Scientist: What is the target, and where does the binder sit? I have it as subunit S of a restriction endonuclease from Enterococcus, possibly only one domain of it, with this sequence: MFEEGKLKKKDLQESIIYKGDDNSYYEKSGDKQIHIDVPFDIPEHWKWVKLNYICHYIQRGKSPKYVEKSEIPIISQKCIQWSGFDLSPARFLDPKYFSSYDNIRLVRHNDLLWCSTGKGTVGRIGIFTDDDRGIYSNIVADSHVTVIRQFDEINSNFTLEYLSSPEIQMNMDDLTTGSTKQQELSLSTVTNILLPICGRSEQDKIISKITQFERYIYQIQIIV
The starting binder is a 64-residue miniprotein: MKELKKLIEKLSKNPEFLFVVRKIKGYIREYLDDLDDEEKEIKYDAIFEAVKKFLKDDGLLDDD

The two are predicted to dock like this:
Amino acid sequence: MFEEGKLKKKDLQESIIYKGDDNSYYEKSGDKQIHIDVPFDIPEHWKWVKLNYICHYIQRGKSPKYVEKSEIPIISQKCIQWSGFDLSPARFLDPKYFSSYDNIRLVRHNDLLWCSTGKGTVGRIGIFTDDDRGIYSNIVADSHVTVIRQFDEINSNFTLEYLSSPEIQMNMDDLTTGSTKQQELSLSTVTNILLPICGRSEQDKIISKITQFERYIYQIQIIV
Amino acid sequence: MKELKKLIEKLSKNPEFLFVVRKIKGYIREYLDDLDDEEKEIKYDAIFEAVKKFLKDDGLLDDD
């Protein structure tokens, strides 16, 4: 649903997460309150929020009809690497099926792209930017990738850093379902993930600090 | 090790370093849990030096 300007009243009221007098966290939905576990303590002026409540759009891509070449690349999990986003392994959408793709499905600058299936693959996350676009005006994702598009008040690199963090990645087995090699990170799990959110200016400072630090930590990886 | 833990604790008091702290802890776990003692010491020293350089550039540690 696009911006859900038709969000049901229930949806607008549901996700109030607060710290109770007993120092535990609760989610209030109408008259009901349920206890929730949070990953760690955050400053008093920060909030735990569900990913869905800071996004315009969260959805799995579609199973596409492929052709060898066209003007419409299809992002697959192969494009989403810890080394960075890479469009070069993308296959292409048959243009006669392009009309079935609503505009909201077109990948946009600052979209997060989360690998959602497959043991050894699930959990990889990347960010798409206009630098990745090359010559292509229209890019879509396949059904194994969840596209996450946040409000402008949220720095996408902030969310990328959190979702890439050990709190999420080392617990991926707990976040996924399925047996054997068919792990899946469901849309429901993604939309309900708790993020520790502060104001945009503070998010930007936090990202600046980790970016500076990564210059030094990269040297450690080289030594290793 | 004791000195690196002190630096991590100092960083943890300031939420601007949230992801820095989480990254350092992740590297300690990732790089060190499966290593023998000699390799652990080398990796700890490398992490410690990186953290020190970062803190000096940020102004939280003296250049002396």

Colleague: In enzymes of this family, the S subunit is the part that recognizes the DNA sequence. The site is built mainly from two target helices. One runs through Phe158, Glu161, Tyr162, Glu167 and Met170; the other, near the end of the chain, runs from Glu202 through Lys205, Ile206, Lys209, Ile210, Phe213 and Tyr216 to Gln221. A loop with Phe40, Pro43 and Trp46 adds an aromatic edge. So the surface is greasy in the middle, with charges scattered around it. The binder meets it with a loop at residues 15 to 17, then its second and third helices. Everything here about structure and binding is a model's plausible guess, not a measurement.

Scientist: Step 1 pairs R22E with K43E. What do the old residues do?

Colleague: Arg22, on the binder's second helix, packs against the target's Glu167 and forms a salt bridge with it. Lys43, on the third helix, only grazes the target's Val224. With both replacements, the binder is predicted to bind far worse, so the starting design remains the template. The model no longer settles on a placement, leaving no new contacts to read. A likely factor is that Glu22 would set a negative charge facing Glu167, though the pair doesn't separate the two positions.

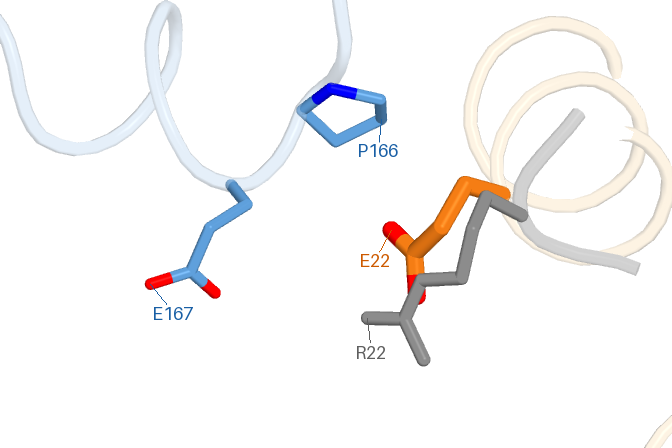
Close-up of R22E, with the old side chain gray, the new one orange, and the target's Pro166 and Glu167 blue. The close-ups each come from a single predicted structure, whose polar contacts are dashed; the discussion ignores those that don't recur across predictions.

Scientist: Step 2 is a single replacement, E16L, in the loop before the second helix. Glu16 is acidic, so does it have a partner?

Colleague: It lies against the target's Lys205, an oppositely charged neighbor. Even so, the leucine version is more likely to bind, by the model, and it becomes the template. Leu16 touches Lys205, Ile206 and Lys209. Perhaps a nonpolar side chain suits Ile206 and the carbon-rich stems of the two lysines better than an acid does.

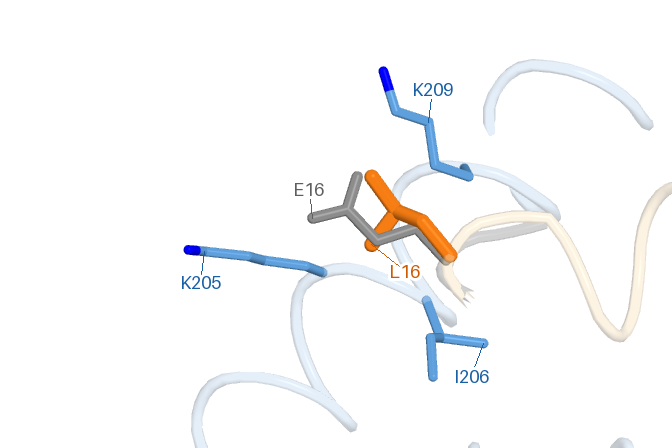
Close-up of E16L beside the target's Lys205, Ile206 and Lys209.

Scientist: Step 3 combines K25N and E30K, both on the second helix. Do those residues touch anything in the template?

Colleague: Neither Lys25 nor Glu30 has a lasting contact with the target. The double replacement is predicted to bind about equally well, and the template stays as it is. Asn25 still touches nothing, while Lys30 reaches the target's Met170. That single contact at the rim presumably adds little.

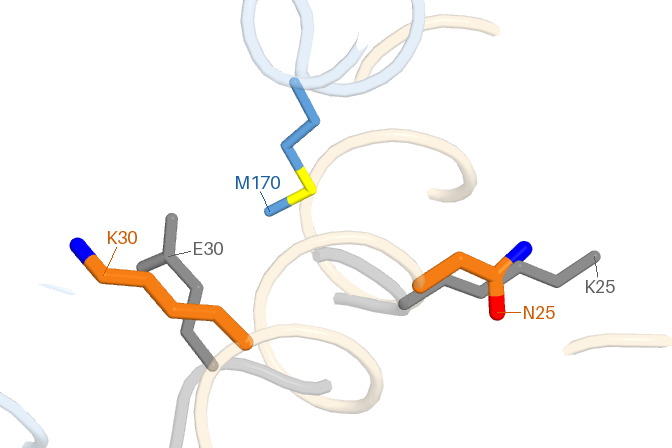
Close-up of E30K and K25N, with the target's Met170.

Scientist: Step 4 is F17Y with R22M. That second one removes the salt bridge to Glu167, doesn't it?

Colleague: Yes. Arg22 in the template packs on the target's Phe40 and Glu167 and holds that salt bridge, while Phe17, in the loop, just brushes Lys209. The pair is predicted to bind better, and both replacements enter the template. Met22 keeps Phe40 and Glu167 in reach and adds Tyr162; Tyr17 rests more firmly on Lys209. A plausible reading is that added contact outweighs the lost charge pairing, but the two replacements can't be credited separately.

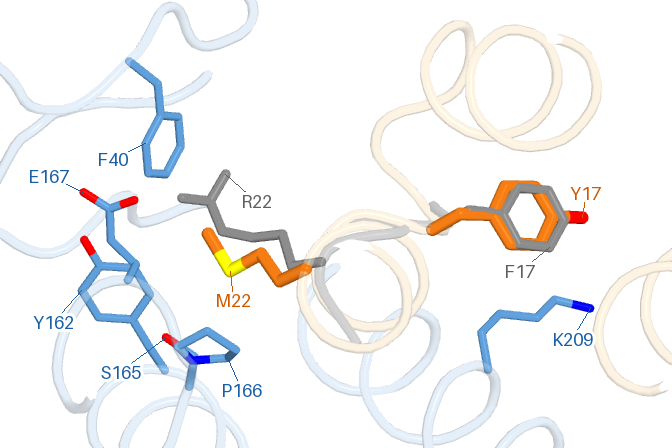
Close-up of R22M and F17Y, with the target's Phe40, Tyr162, Ser165, Pro166, Glu167 and Lys209.

Scientist: Step 5 changes three neighbors at once: L16A, L18R and V20P. What is at stake?

Colleague: Much of the nonpolar contact. Leu16 covers the target's Lys205, Ile206 and Lys209; Leu18, at the start of the second helix, packs on Phe40 and Trp46; Val20, one turn or less further on, touches Lys209, Ile210 and Phe213. The triple replacement is far less likely to bind, by the model, and the template is kept. The binder shifts on the surface. Ala16 touches nothing, Arg18 keeps only Phe40, and Pro20 barely meets Ile210. The likely cause is lost nonpolar contact, and proline also tends to disturb a helix; which replacement hurts most is unresolved.

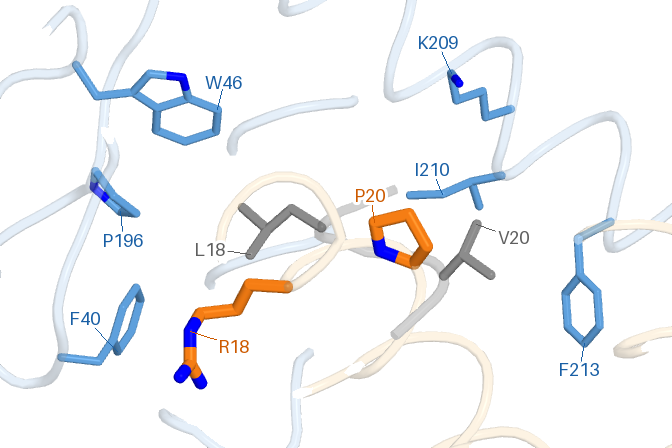
Close-up of L18R and V20P, with the target's Phe40, Trp46, Pro196, Lys209, Ile210 and Phe213.

Scientist: Step 6 is P15I in the loop plus K53I on the third helix. What do Pro15 and Lys53 touch?

Colleague: Pro15 packs on the target's Pro43 and Trp46, and Lys53 on Tyr216. Predicted binding hardly moves, so the template holds. Both isoleucines touch exactly what their predecessors did, which fits the flat result: each spot seems to accept a nonpolar side chain without gaining from it.

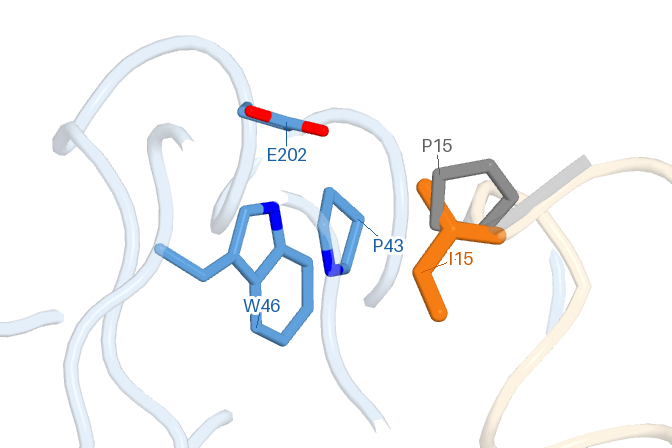
Close-up of P15I, with the target's Pro43, Trp46 and Glu202.

Scientist: Step 7 is R29I on the second helix with I42A on the third. Is either one buried against the target?

Colleague: Arg29 packs on the target's Met170; Ile42 has no steady contact. The model sees no real difference in binding, and the template is unchanged. Ile29 still sits on Met170 and Ala42 still touches nothing. Met170 is itself nonpolar, so it probably offers arginine's charge no special partner.

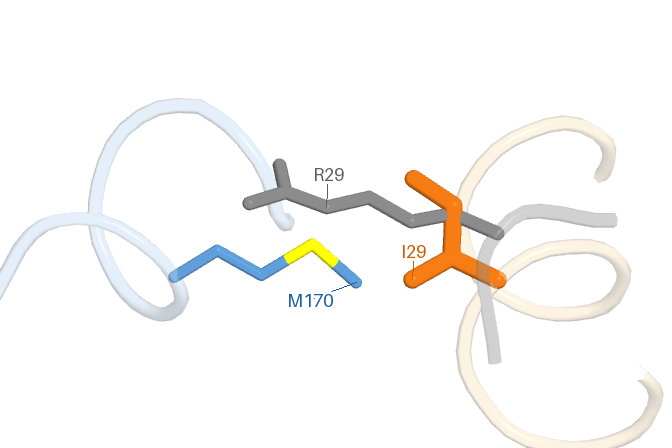
Close-up of R29I, with the target's Met170.

Scientist: Step 8 brings E30K back, now with V51T and K53Q on the third helix. What are the old contacts?

Colleague: Glu30 barely reaches the target's Met170, Val51 packs on Phe213, and Lys53 packs on Tyr216. This trio is predicted to bind better, and all three replacements join the template. The contacts don't explain why: Lys30 still barely reaches Met170, Thr51 touches Phe213 more lightly than valine did, and Gln53 stays on Tyr216. The gain belongs to the set, not to any one member.

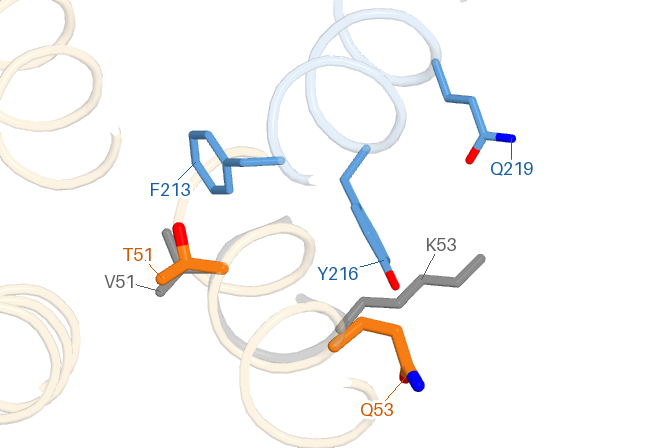
Close-up of K53Q and V51T, with the target's Phe213, Tyr216 and Gln219.

Scientist: Step 9 tests R29I alone. Does Arg29 still have the same contact?

Colleague: It does, packing on the target's Met170. The lone replacement is predicted to bind about as well as the template, which therefore stays. Ile29 keeps the Met170 contact, so a similar touch and a similar result go together.

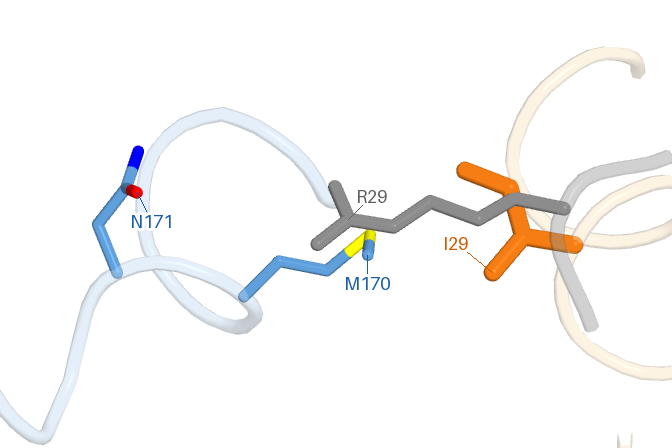
Close-up of R29I, with the target's Met170 and Asn171.

Scientist: Step 10 is P15E with V20L. One adds a charge, the other a little bulk. What is there beforehand?

Colleague: Pro15 packs on the target's Pro43 and Trp46, and Val20 on Ile210 and Phe213. The pair is less likely to bind, by the model, and the template stands. Glu15 keeps Pro43 but loses Trp46, and it lies close to the target's Glu202, another negative charge. Leu20 keeps only Phe213. Repulsion at position 15 is a reasonable suspect, since Ile15 is tolerated in step 6, but Leu20 may share the blame.

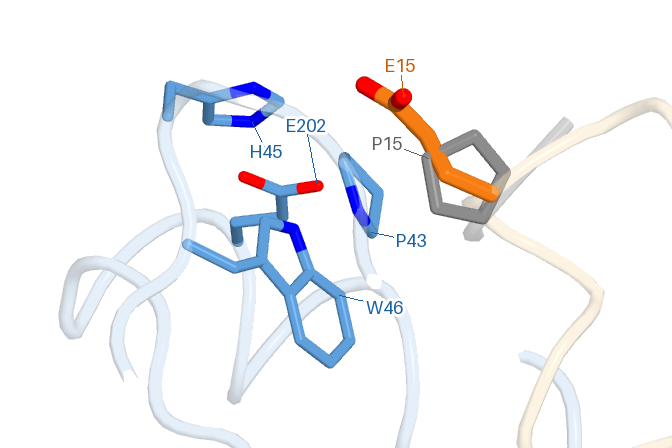
Close-up of P15E, with the target's Pro43, His45, Trp46 and Glu202.

Scientist: Step 11 is I24A with K25N, side by side on the second helix. What does Ile24 do?

Colleague: It packs on the target's Phe213, while Lys25 has no steady contact. Together the replacements are predicted to bind far worse, and the template is retained. Ala24 still meets Phe213, and Asn25 gains Pro166, but Leu18 lets go of Trp46 and Phe19 shifts its contacts. The smaller alanine probably fills the space by Phe213 less well. K25N makes little difference in step 3, which points toward I24A without proving it.

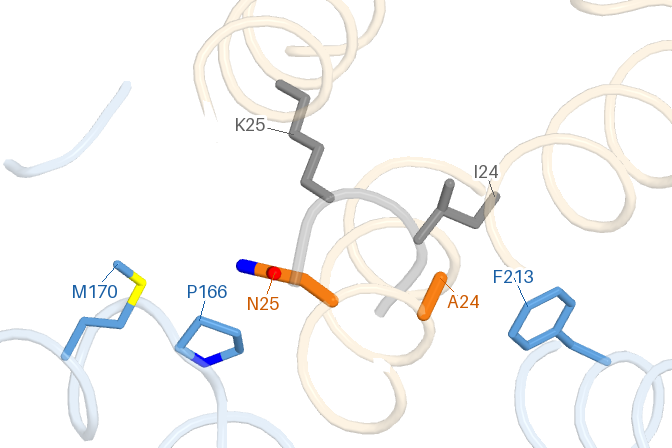
Close-up of I24A and K25N, with the target's Pro166, Met170 and Phe213.

Scientist: Step 12 is L18I alone. Is that a fair test of shape at position 18?

Colleague: It is a gentle one, because both side chains are nonpolar and equal in size. Leu18 packs on the target's Phe40 and Trp46. The predicted binding is much the same, and the template keeps its leucine. Ile18 holds both aromatics and also touches Ile206, an extra contact that seems to bring no clear benefit.

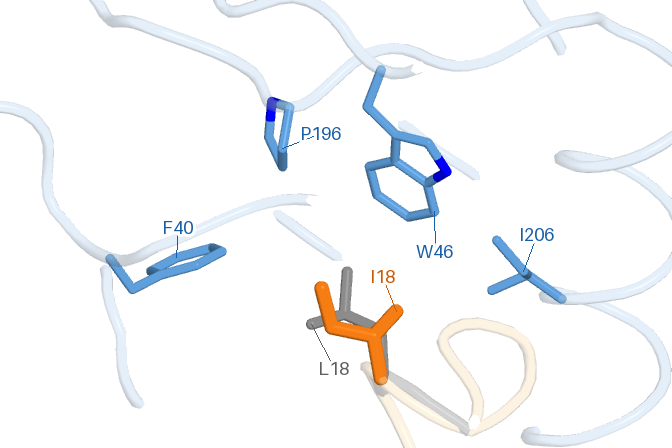
Close-up of L18I, with the target's Phe40, Trp46, Pro196 and Ile206.

Scientist: Step 13 repeats L18I and adds K43R and K52R on the third helix. What do the lysines touch?

Colleague: Lys43 packs on the target's Val224, Lys52 has no steady contact, and Leu18 is on Phe40 and Trp46 as before. The model again puts binding level with the template, which doesn't change. Ile18 adds Ile206, Arg43 stays on Val224, and Arg52 touches nothing. Swapping lysine for arginine preserves the positive charge, which likely explains the small effect.

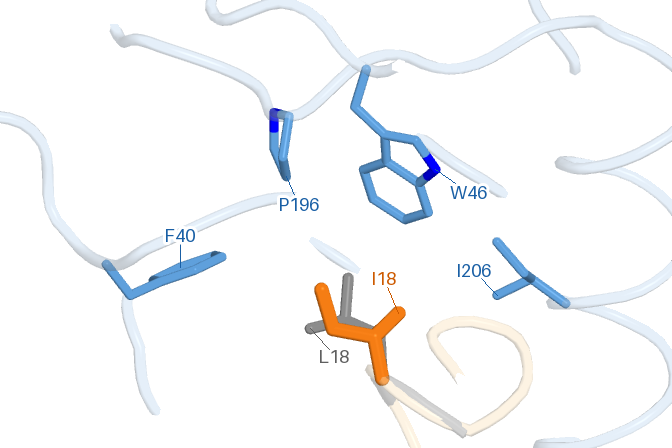
Close-up of L18I, as made in step 13, with the target's Phe40, Trp46, Pro196 and Ile206.

Scientist: Step 14 trims three aromatics: F19M, Y27L and F54I. How much do they cover?

Colleague: A great deal. Phe19 packs on the target's Phe158, Glu161, Tyr162, Ile206, Ile207 and Ile210. Tyr27 packs on Ile217 and hydrogen-bonds to Gln221. Phe54, on the third helix, lies on Gln212, Phe213 and Tyr216. Yet the triple replacement is about as likely to bind, by the model, and the template remains. Met19 loses only Ile207, and Ile54 keeps its contacts and adds Lys209, but Leu27 touches nothing. Perhaps nonpolar bulk at 19 and 54 matters more than an aromatic ring.

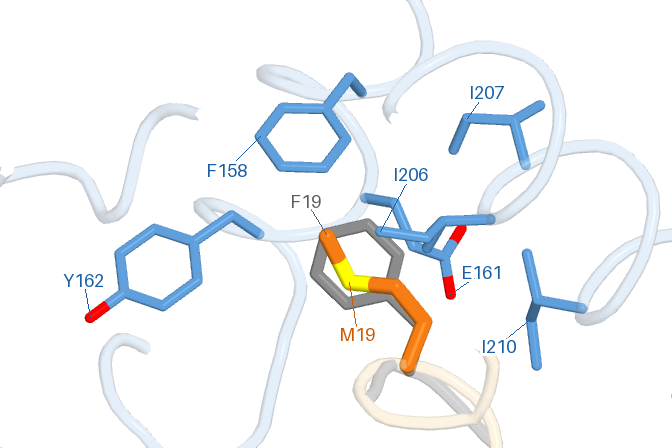
Close-up of F19M, with the target's Phe158, Glu161, Tyr162, Ile206, Ile207 and Ile210.

Scientist: Step 15 is R29I again, with D58Q near the end of the third helix. What does Asp58 hold?

Colleague: A salt bridge to the target's Lys209; Arg29 is on Met170. Binding is predicted to be roughly unchanged, so the template stays. Gln58 hydrogen-bonds to Lys209 and Gln212 instead, and Ile29 touches Pro166 as well as Met170. The new polar contacts may make up for the lost charge pair.

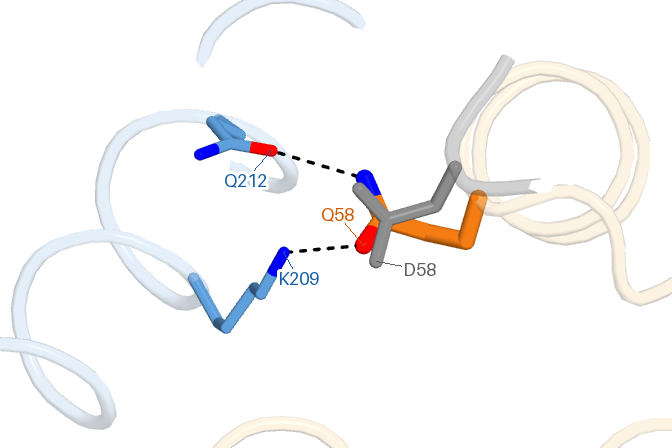
Close-up of D58Q, with the target's Lys209 and Gln212.

Scientist: So which design comes out on top?

Colleague: The template from step 8, which carries E16L, F17Y, R22M, E30K, V51T and K53Q. It is predicted to bind far better than the starting design, and the model is confident of its interface. Its sequence is: MKELKKLIEKLSKNPLYLFVVMKIKGYIRKYLDDLDDEEKEIKYDAIFEATKQFLKDDGLLDDD

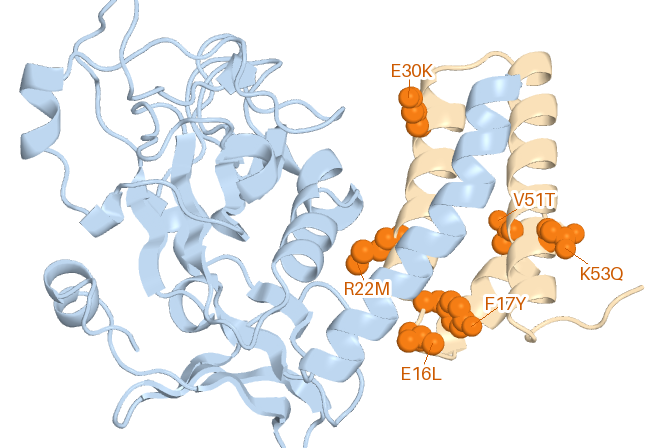
The whole final complex, target pale blue and binder pale orange, with side chains that differ from the start shown as orange spheres.

Scientist: What does this target want from a binder, then?

Colleague: The predictions favor a nonpolar stripe along the loop and second helix. Position 16 wants leucine, over Lys205, Ile206 and Lys209. Position 18 takes leucine or isoleucine against Phe40 and Trp46. Position 19 needs nonpolar bulk among Phe158, Tyr162 and the isoleucines; phenylalanine serves, and methionine is tolerated in a combination. Isoleucine at 24 looks worth keeping against Phe213, and so does valine at 20, though their alternatives are tested only alongside other replacements. Methionine at 22 arrives in a favorable pair with Tyr17.

On the third helix, position 54 accepts phenylalanine or isoleucine near Phe213 and Tyr216, and position 58 a polar partner for Lys209, either aspartate or glutamine. Position 29 is permissive: arginine and isoleucine do equally well.

As for what to avoid, acids near the target's own acids are the clearest worry: Glu22 by Glu167 and Glu15 by Glu202 both appear in pairs that do worse. Shrinking, charging or putting proline into the nonpolar stripe also goes with large predicted losses, though always in combinations, so the share of each replacement remains open.